# Fitting a helical minibinder to an MGMT family protein

The site on this MGMT family protein posed a mixed chemical problem. Exposed nonpolar side chains lay among glutamates and stretches of loop backbone, so a binder had to cover greasy patches without stranding the polar groups beside them. All structures and outcomes here were computed predictions, and none was measured in the lab.

Target sequence: MRRLRRASASIPEGMWASYGDVGAAIGTGARAVGTMLATGAGFTGAHRILRADGTVSEGFRWADDGDDRDPRSLLVAEGVVFTGAGRAARICRMEVDELRALISAPSPPG

Starting 72-residue minibinder: PPTGGGPEGQRERIRYYEAIARALKALQINLLLAIASGRASREEVRRLAAEVAETYRLFVRQSKKLVAELDA

On the binder's first helix, E18, A21 and R22 surrounded target I91, while K25, Q28 and I29 gathered around target M15. Farther along, binder L32 met target P12, and binder L33 met target A101 and L102. The second helix reached target G14, G79, V81, I91 and C92.

Each candidate was made by mutating the running best binder, and its mutations were carried forward only if it outperformed that design.

## 1. E18->V + K25->I + Q28->H + R42->T

The candidate with E18->V + K25->I + Q28->H + R42->T underperformed the starting design in silico. Binder K25 had rested on target M15, hydrogen-bonded to the backbone of target R93 and formed a salt bridge with target E98. Isoleucine can supply neither polar interaction, which may explain why no reliable pose emerged, although the other mutations could share the blame.

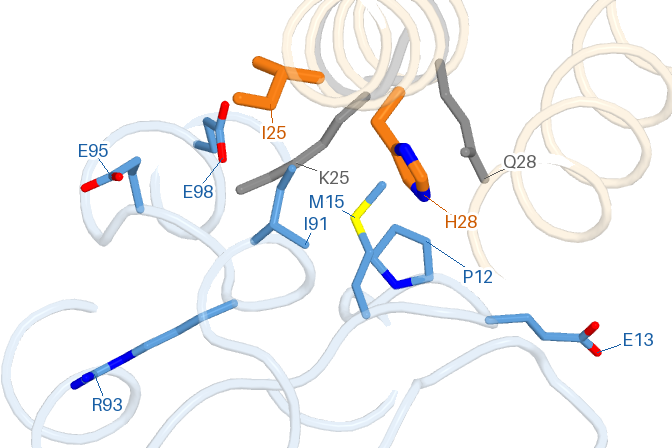
K25->I and Q28->H are overlaid on the earlier pose, with old side chains gray, new ones orange and target residues, including M15, R93 and E98, blue. Each close-up shows one of several predicted models, with close polar atoms joined by dashes; the text follows the consensus of the predictions, so the two can differ.

## 2. R22->K + K25->R + A36->G + R42->Q

Combining R22->K + K25->R + A36->G + R42->Q also underperformed in silico, leaving the binder's placement uncertain. The swaps at binder positions 22 and 25 preserved charge but altered the shapes presented to target I91, M15 and E98. Glycine may also have loosened the first helix, and these effects could not be separated.

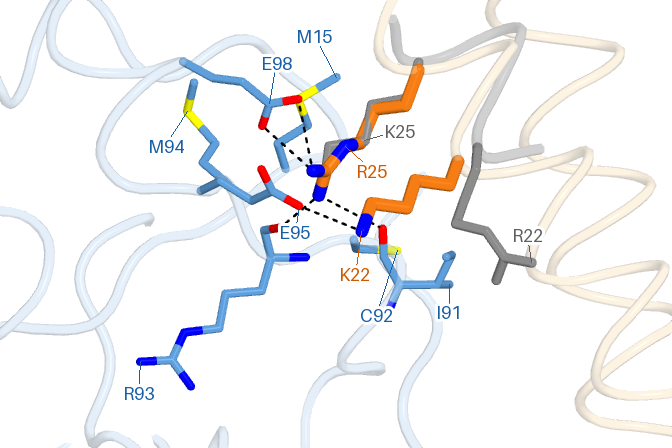
K25->R and R22->K appear with target M15, I91, R93 and E98.

## 3. G38->R + R42->P + R61->E

With G38->R + R42->P + R61->E, the binder underperformed in silico and had no dependable pose. Binder G38 had made no lasting contact, R42 had only grazed target P109 and G110, and binder R61 had grazed target V81. Removing a loop glycine and putting proline into the second helix may therefore have disturbed the binder's own shape.

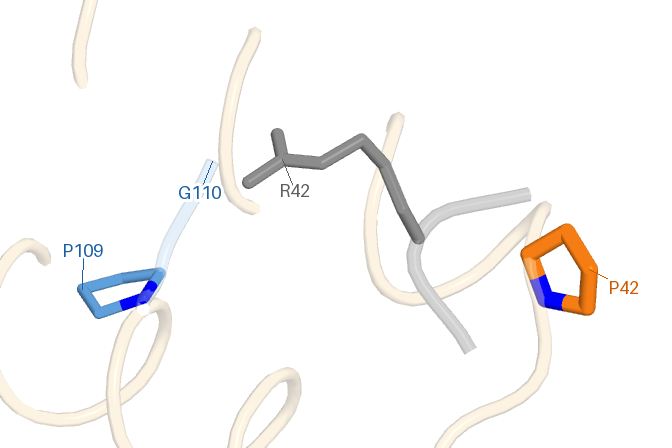
R42->P is overlaid on the earlier pose beside target P109 and G110.

## 4. L32->R + S63->A

The pair L32->R + S63->A outperformed the starting design in silico and became the running best. Binder R32 lay against target P12, as leucine had, while binder position 63 stayed out of steady contact. Arginine may suit this spot by combining a nonpolar stem with a positive tip near target E13, though no salt bridge appeared. Alanine may also have steadied the second helix.

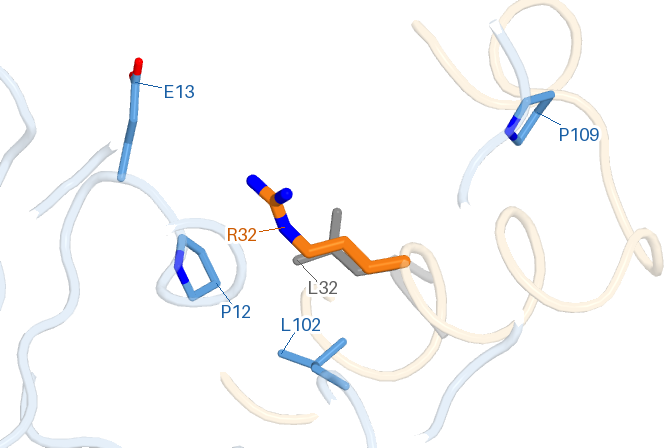
L32->R is shown with target P12, E13, L102 and P109.

## 5. Q28->F + I29->V + R32->W + A36->Y

Introducing Q28->F + I29->V + R32->W + A36->Y made the binder underperform by a wide margin in silico. The original residues had covered target M15, E98, L102 and P12, whereas this candidate could not be placed with confidence. Crowding by three new aromatic rings was one plausible cause, and loss of the arginine was another.

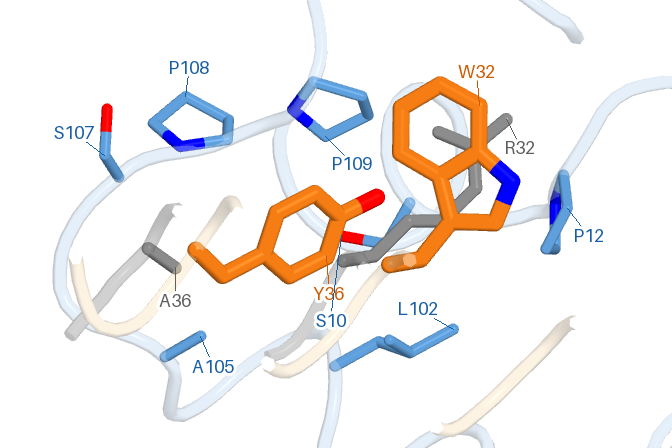
A36->Y and R32->W appear with target P12, L102, A105 and S107.

## 6. Q28->N

On its own, Q28->N underperformed heavily in silico. Binder Q28 had leaned on target M15, and shortening it by one methylene left no trustworthy pose. In this version of the interface, asparagine may have lacked the necessary reach.

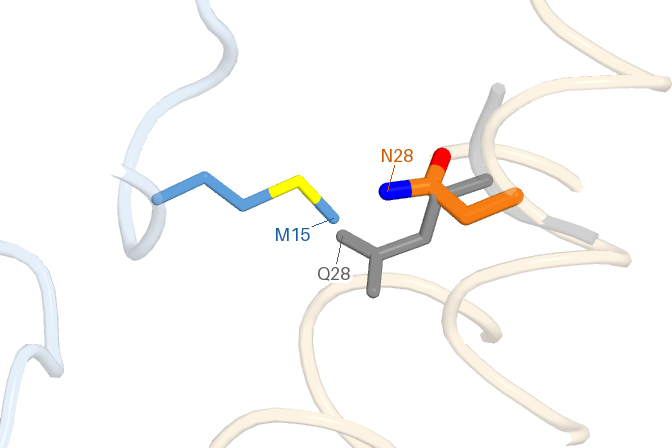
Q28->N is shown beside target M15.

## 7. E18->N + K25->M + I29->M

The set E18->N + K25->M + I29->M greatly underperformed in silico, with no settled placement. It altered first-helix residues facing target I91, M15 and L102. Methionine resembles the stem of lysine but lacks the ammonium group that had engaged target R93 and E98, making the loss of binder K25 a reasonable suspect.

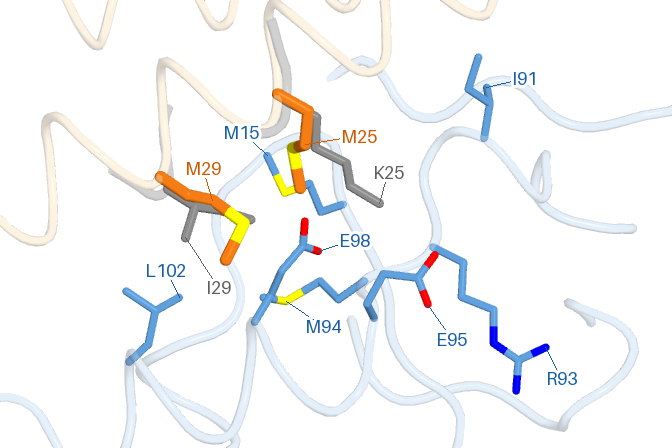
K25->M and I29->M are overlaid on the earlier pose near target M15, R93, E98 and L102.

## 8. N30->D

The N30->D candidate roughly matched the running best in silico and was not kept. Neither side chain made steady contact with the target, so this first-helix position apparently had room for a negative charge.

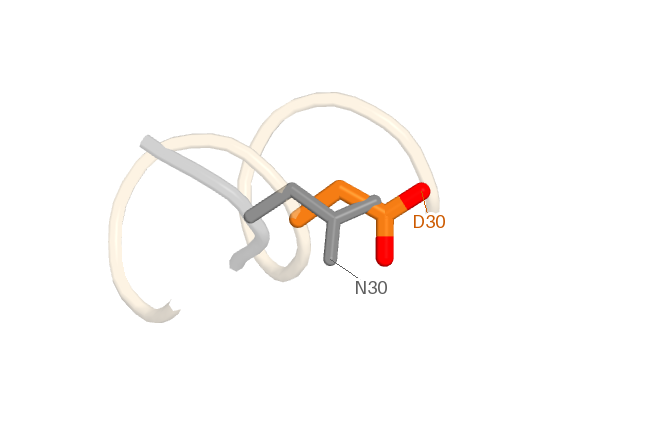
N30->D is shown with no target residue close enough to draw.

## 9. R22->T + R32->S + R57->Y

Together, R22->T + R32->S + R57->Y underperformed severely in silico. The three arginines had respectively brushed target I91, covered target P12 and rested on target G79, and no reliable pose survived their replacement. Both reach and positive charge were reduced, either of which could matter at a site bordered by glutamates.

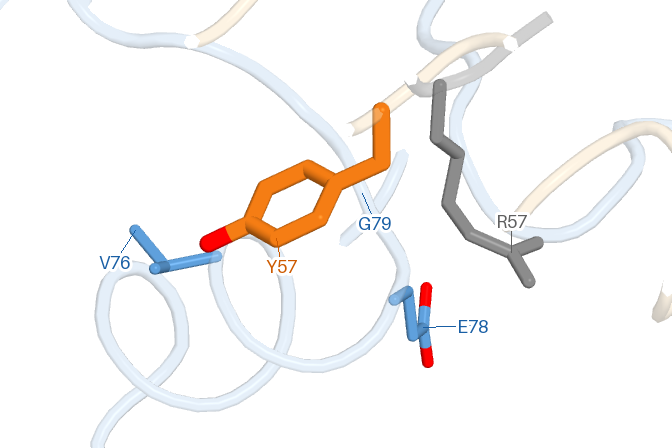
R57->Y appears with target V76, E78 and G79.

## 10. E18->G + A36->F

The binder carrying E18->G + A36->F underperformed by a large margin in silico, and its position was unresolved. Glycine removed a side chain from target I91 and probably weakened the helix. Phenylalanine added bulk where alanine had only skimmed target A105, P106 and S107.

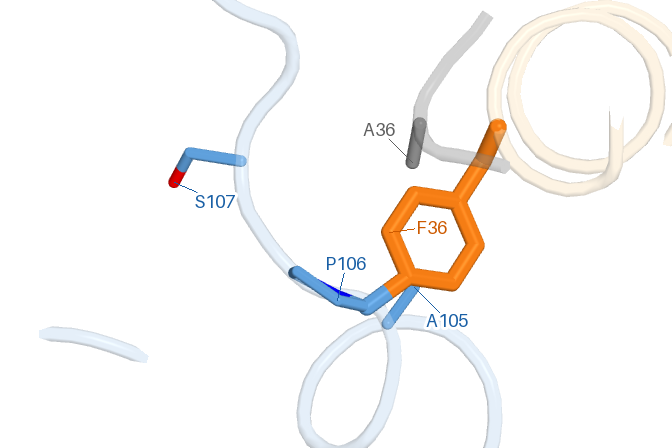
A36->F is shown beside target A105, P106 and S107.

## 11. E18->A + L33->Y + A36->L

The combination E18->A + L33->Y + A36->L strongly underperformed in silico and yielded no convincing pose. Binder L33 had fitted against target A101 and L102, a nonpolar patch that may not accommodate tyrosine. Trimming binder E18 beside target I91, or enlarging binder A36, could equally have contributed.

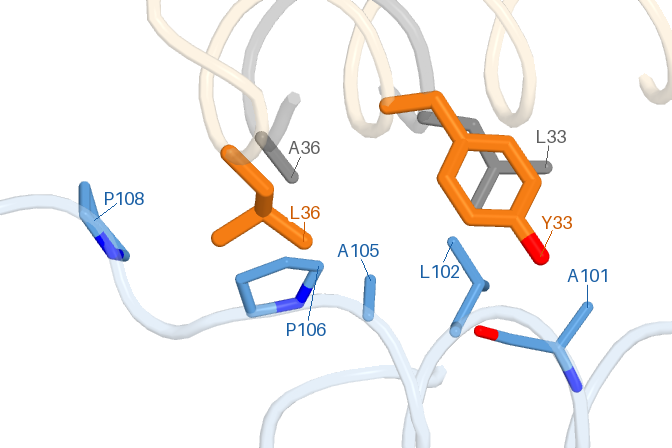
L33->Y and A36->L appear with target A101, L102, A105 and P106.

## 12. R32->Q

The single mutation R32->Q underperformed sharply in silico. Arginine had lain on target P12, and with glutamine the binder could no longer be placed reliably. Glutamine offers neither the positive charge of arginine nor the greasy surface of the original leucine, which may have made it a poor partner for this edge of the site.

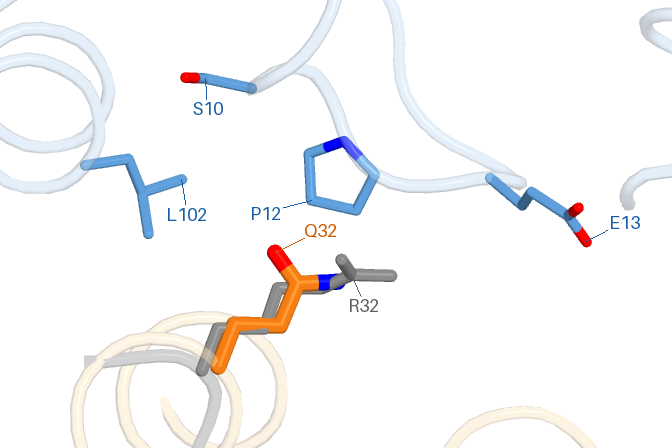
R32->Q is shown with target S10, P12, E13 and L102.

## 13. L27->K + Q28->L + Y56->K + R61->E

The candidate with L27->K + Q28->L + Y56->K + R61->E far outperformed the running best in silico and replaced it. Binder Y56 had touched target G14 and hydrogen-bonded to its backbone, whereas binder K56 formed a salt bridge with target E13. Binder position 28 moved from target M15 to P12, and binder K27 and E61 made no steady contacts.

The whole pose shifted. Binder Y17 settled against target V81 and hydrogen-bonded to the backbones of target G79 and V81, while binder I29, R32 and L33 let go of target M15, P12 and L102, respectively. The new charge pair was an attractive explanation, but no candidate isolated it.

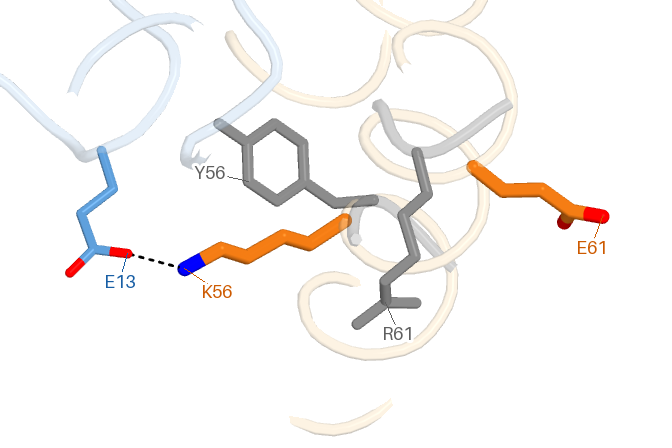
Y56->K and R61->E appear with target E13, with the old binder overlaid on the new pose.

## 14. E18->K

Reversing a charge with E18->K caused the binder to underperform badly in silico, without a dependable pose. Binder E18 had simply rested on target I91, which did not explain so large an effect. One possibility was that the glutamate also stabilized its own helix among nearby basic residues.

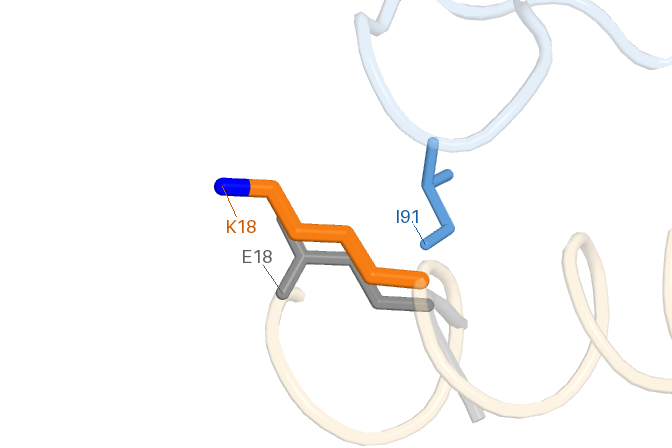
E18->K is overlaid on the earlier pose beside target I91.

## 15. L28->N

With L28->N, the candidate outperformed the running best in silico and was carried forward. Asparagine kept the contact that leucine had made with target P12, and binder V67 gained one with target V81. The same residue had fared very poorly in candidate 6, when this position faced target M15. The shifted pose probably changed what fitted here, although the contacts did not reveal why asparagine beat leucine.

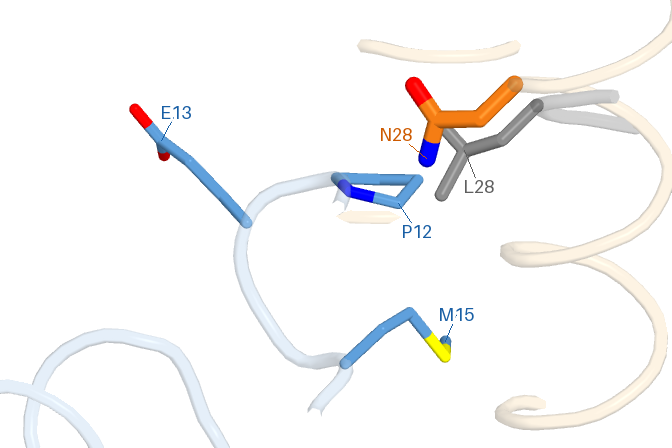
L28->N is shown with target P12, E13 and M15.

## 16. A34->E + A40->K + A53->E

The mutations A34->E + A40->K + A53->E outperformed the running best by a wide margin in silico, and all were kept. These positions, in the first helix, connecting loop and second helix, had no steady target contact before or after. Nevertheless the pose moved again: binder I29 picked up target M15 and M94, binder R32 returned to target P12, and binder Y17 lost its hold on target G79 and V81. The benefit was presumably indirect, perhaps arising from surface charge or the arrangement of the helices.

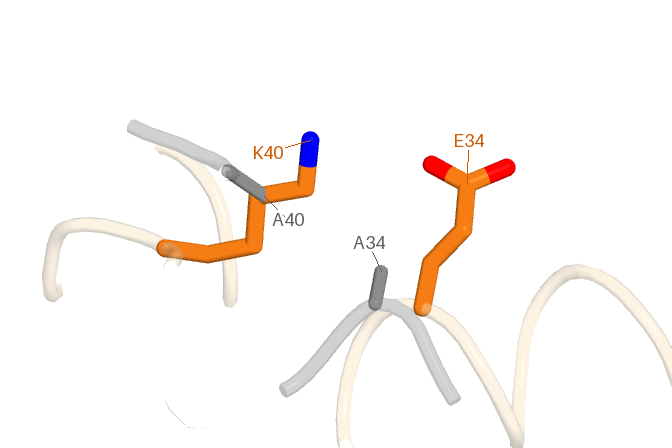
A34->E and A40->K are shown with no target residue near enough to draw.

## 17. A36->S

A36->S left performance about level in silico, so alanine stayed. Binder position 36 by now formed a backbone-to-backbone hydrogen bond with target S107. Serine preserved it, as might be expected when one small side chain replaces another at a main-chain contact.

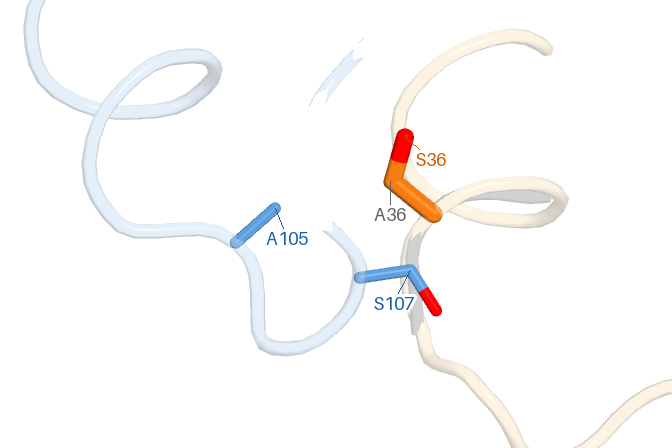
A36->S appears beside target A105 and S107.

## 18. A21->I + K64->W

Pairing A21->I + K64->W produced a candidate that greatly underperformed in silico. Binder A21 had sat against target I91 and binder K64 against target V81, but the larger replacements gave no credible pose. Either may have overfilled a close fit, despite offering nonpolar surface to a nonpolar partner.

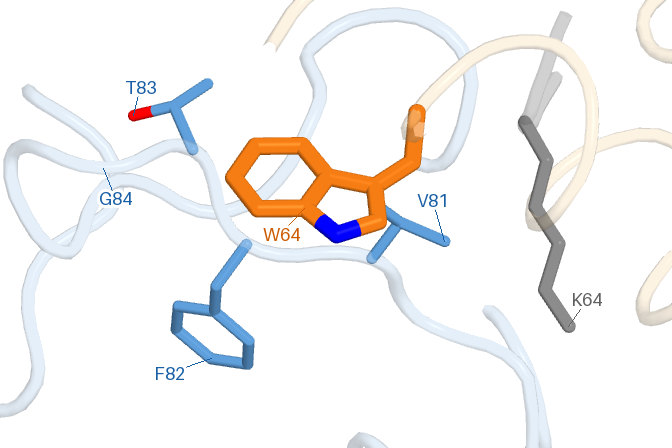
K64->W is shown with target V81, F82, T83 and G84.

## 19. R32->K

The R32->K candidate performed on a par with the running best in silico and was not adopted. Lysine maintained the contact with target P12, while binder F59 took over from binder I29 in touching target M15. Set beside the glutamine result on an earlier design, this suggested that a long, positive side chain mattered more than the particular head group of arginine.

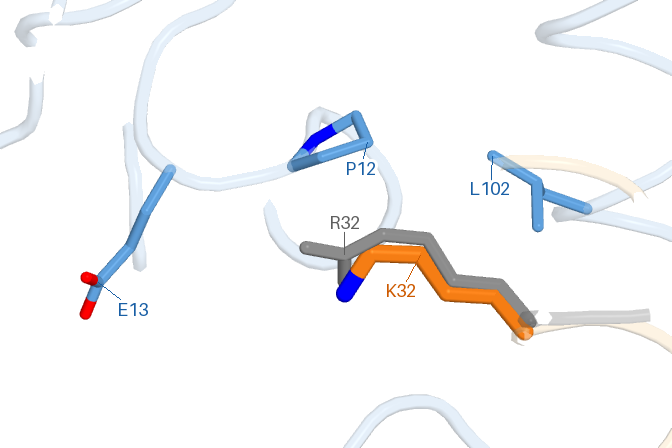
R32->K appears with target P12, E13 and L102.

## The resulting design and the site's preferences

The overall best was candidate 16, which far outperformed the starting design in silico and had a confidently predicted interface. Relative to the start, it carried L27->K + Q28->N + L32->R + A34->E + A40->K + A53->E + Y56->K + R61->E + S63->A.

Final sequence: PPTGGGPEGQRERIRYYEAIARALKAKNINLRLEIASGRKSREEVRRLAAEVEETKRLFVEQAKKLVAELDA

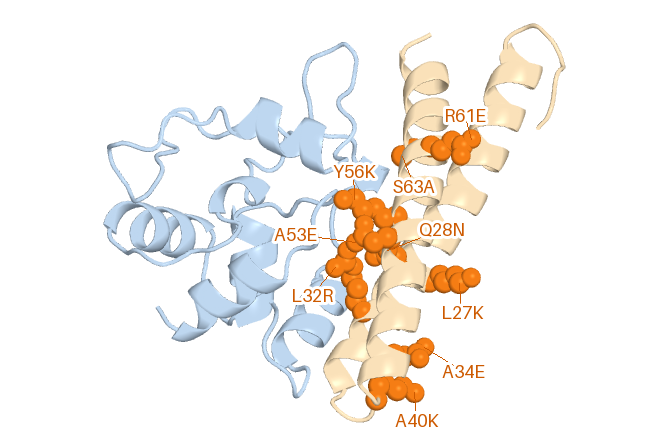
The final complex is shown with the target pale blue, the binder pale orange and side chains that differ from the start as orange spheres.

The predictions favored closely fitted nonpolar contacts flanked by long, basic side chains. On the binder's first helix, that meant a small A21 and a long R22 against target I91, an aliphatic I29 over target M15 and M94, and L33 on target A101 and L102. Binder K25 combined packing on target M15 with polar bonds to target R93 and E98. Binder position 32 suited arginine or lysine over target P12, and binder position 36 accepted alanine or serine beside target S107.

On the second helix, the favored design used K56 to pair with target E13 and hydrogen-bond to the backbone of target E78. Nonpolar binder F59 and L66 covered target I91, binder V60, K64 and V67 lined the target loop from G79 to T83, and binder D71 hydrogen-bonded to the backbone of target G84. The best residue at binder position 28 appeared to depend on the pose, and both large gains included new charged residues outside the contact surface.

The predictions argued most directly against lysine at binder position 18 and glutamine at 32. With less certainty, because the mutations came in groups, they also disfavored replacing binder K25, putting glycine or proline into the helices, and adding bulk at binder positions 21, 33, 36 and 64.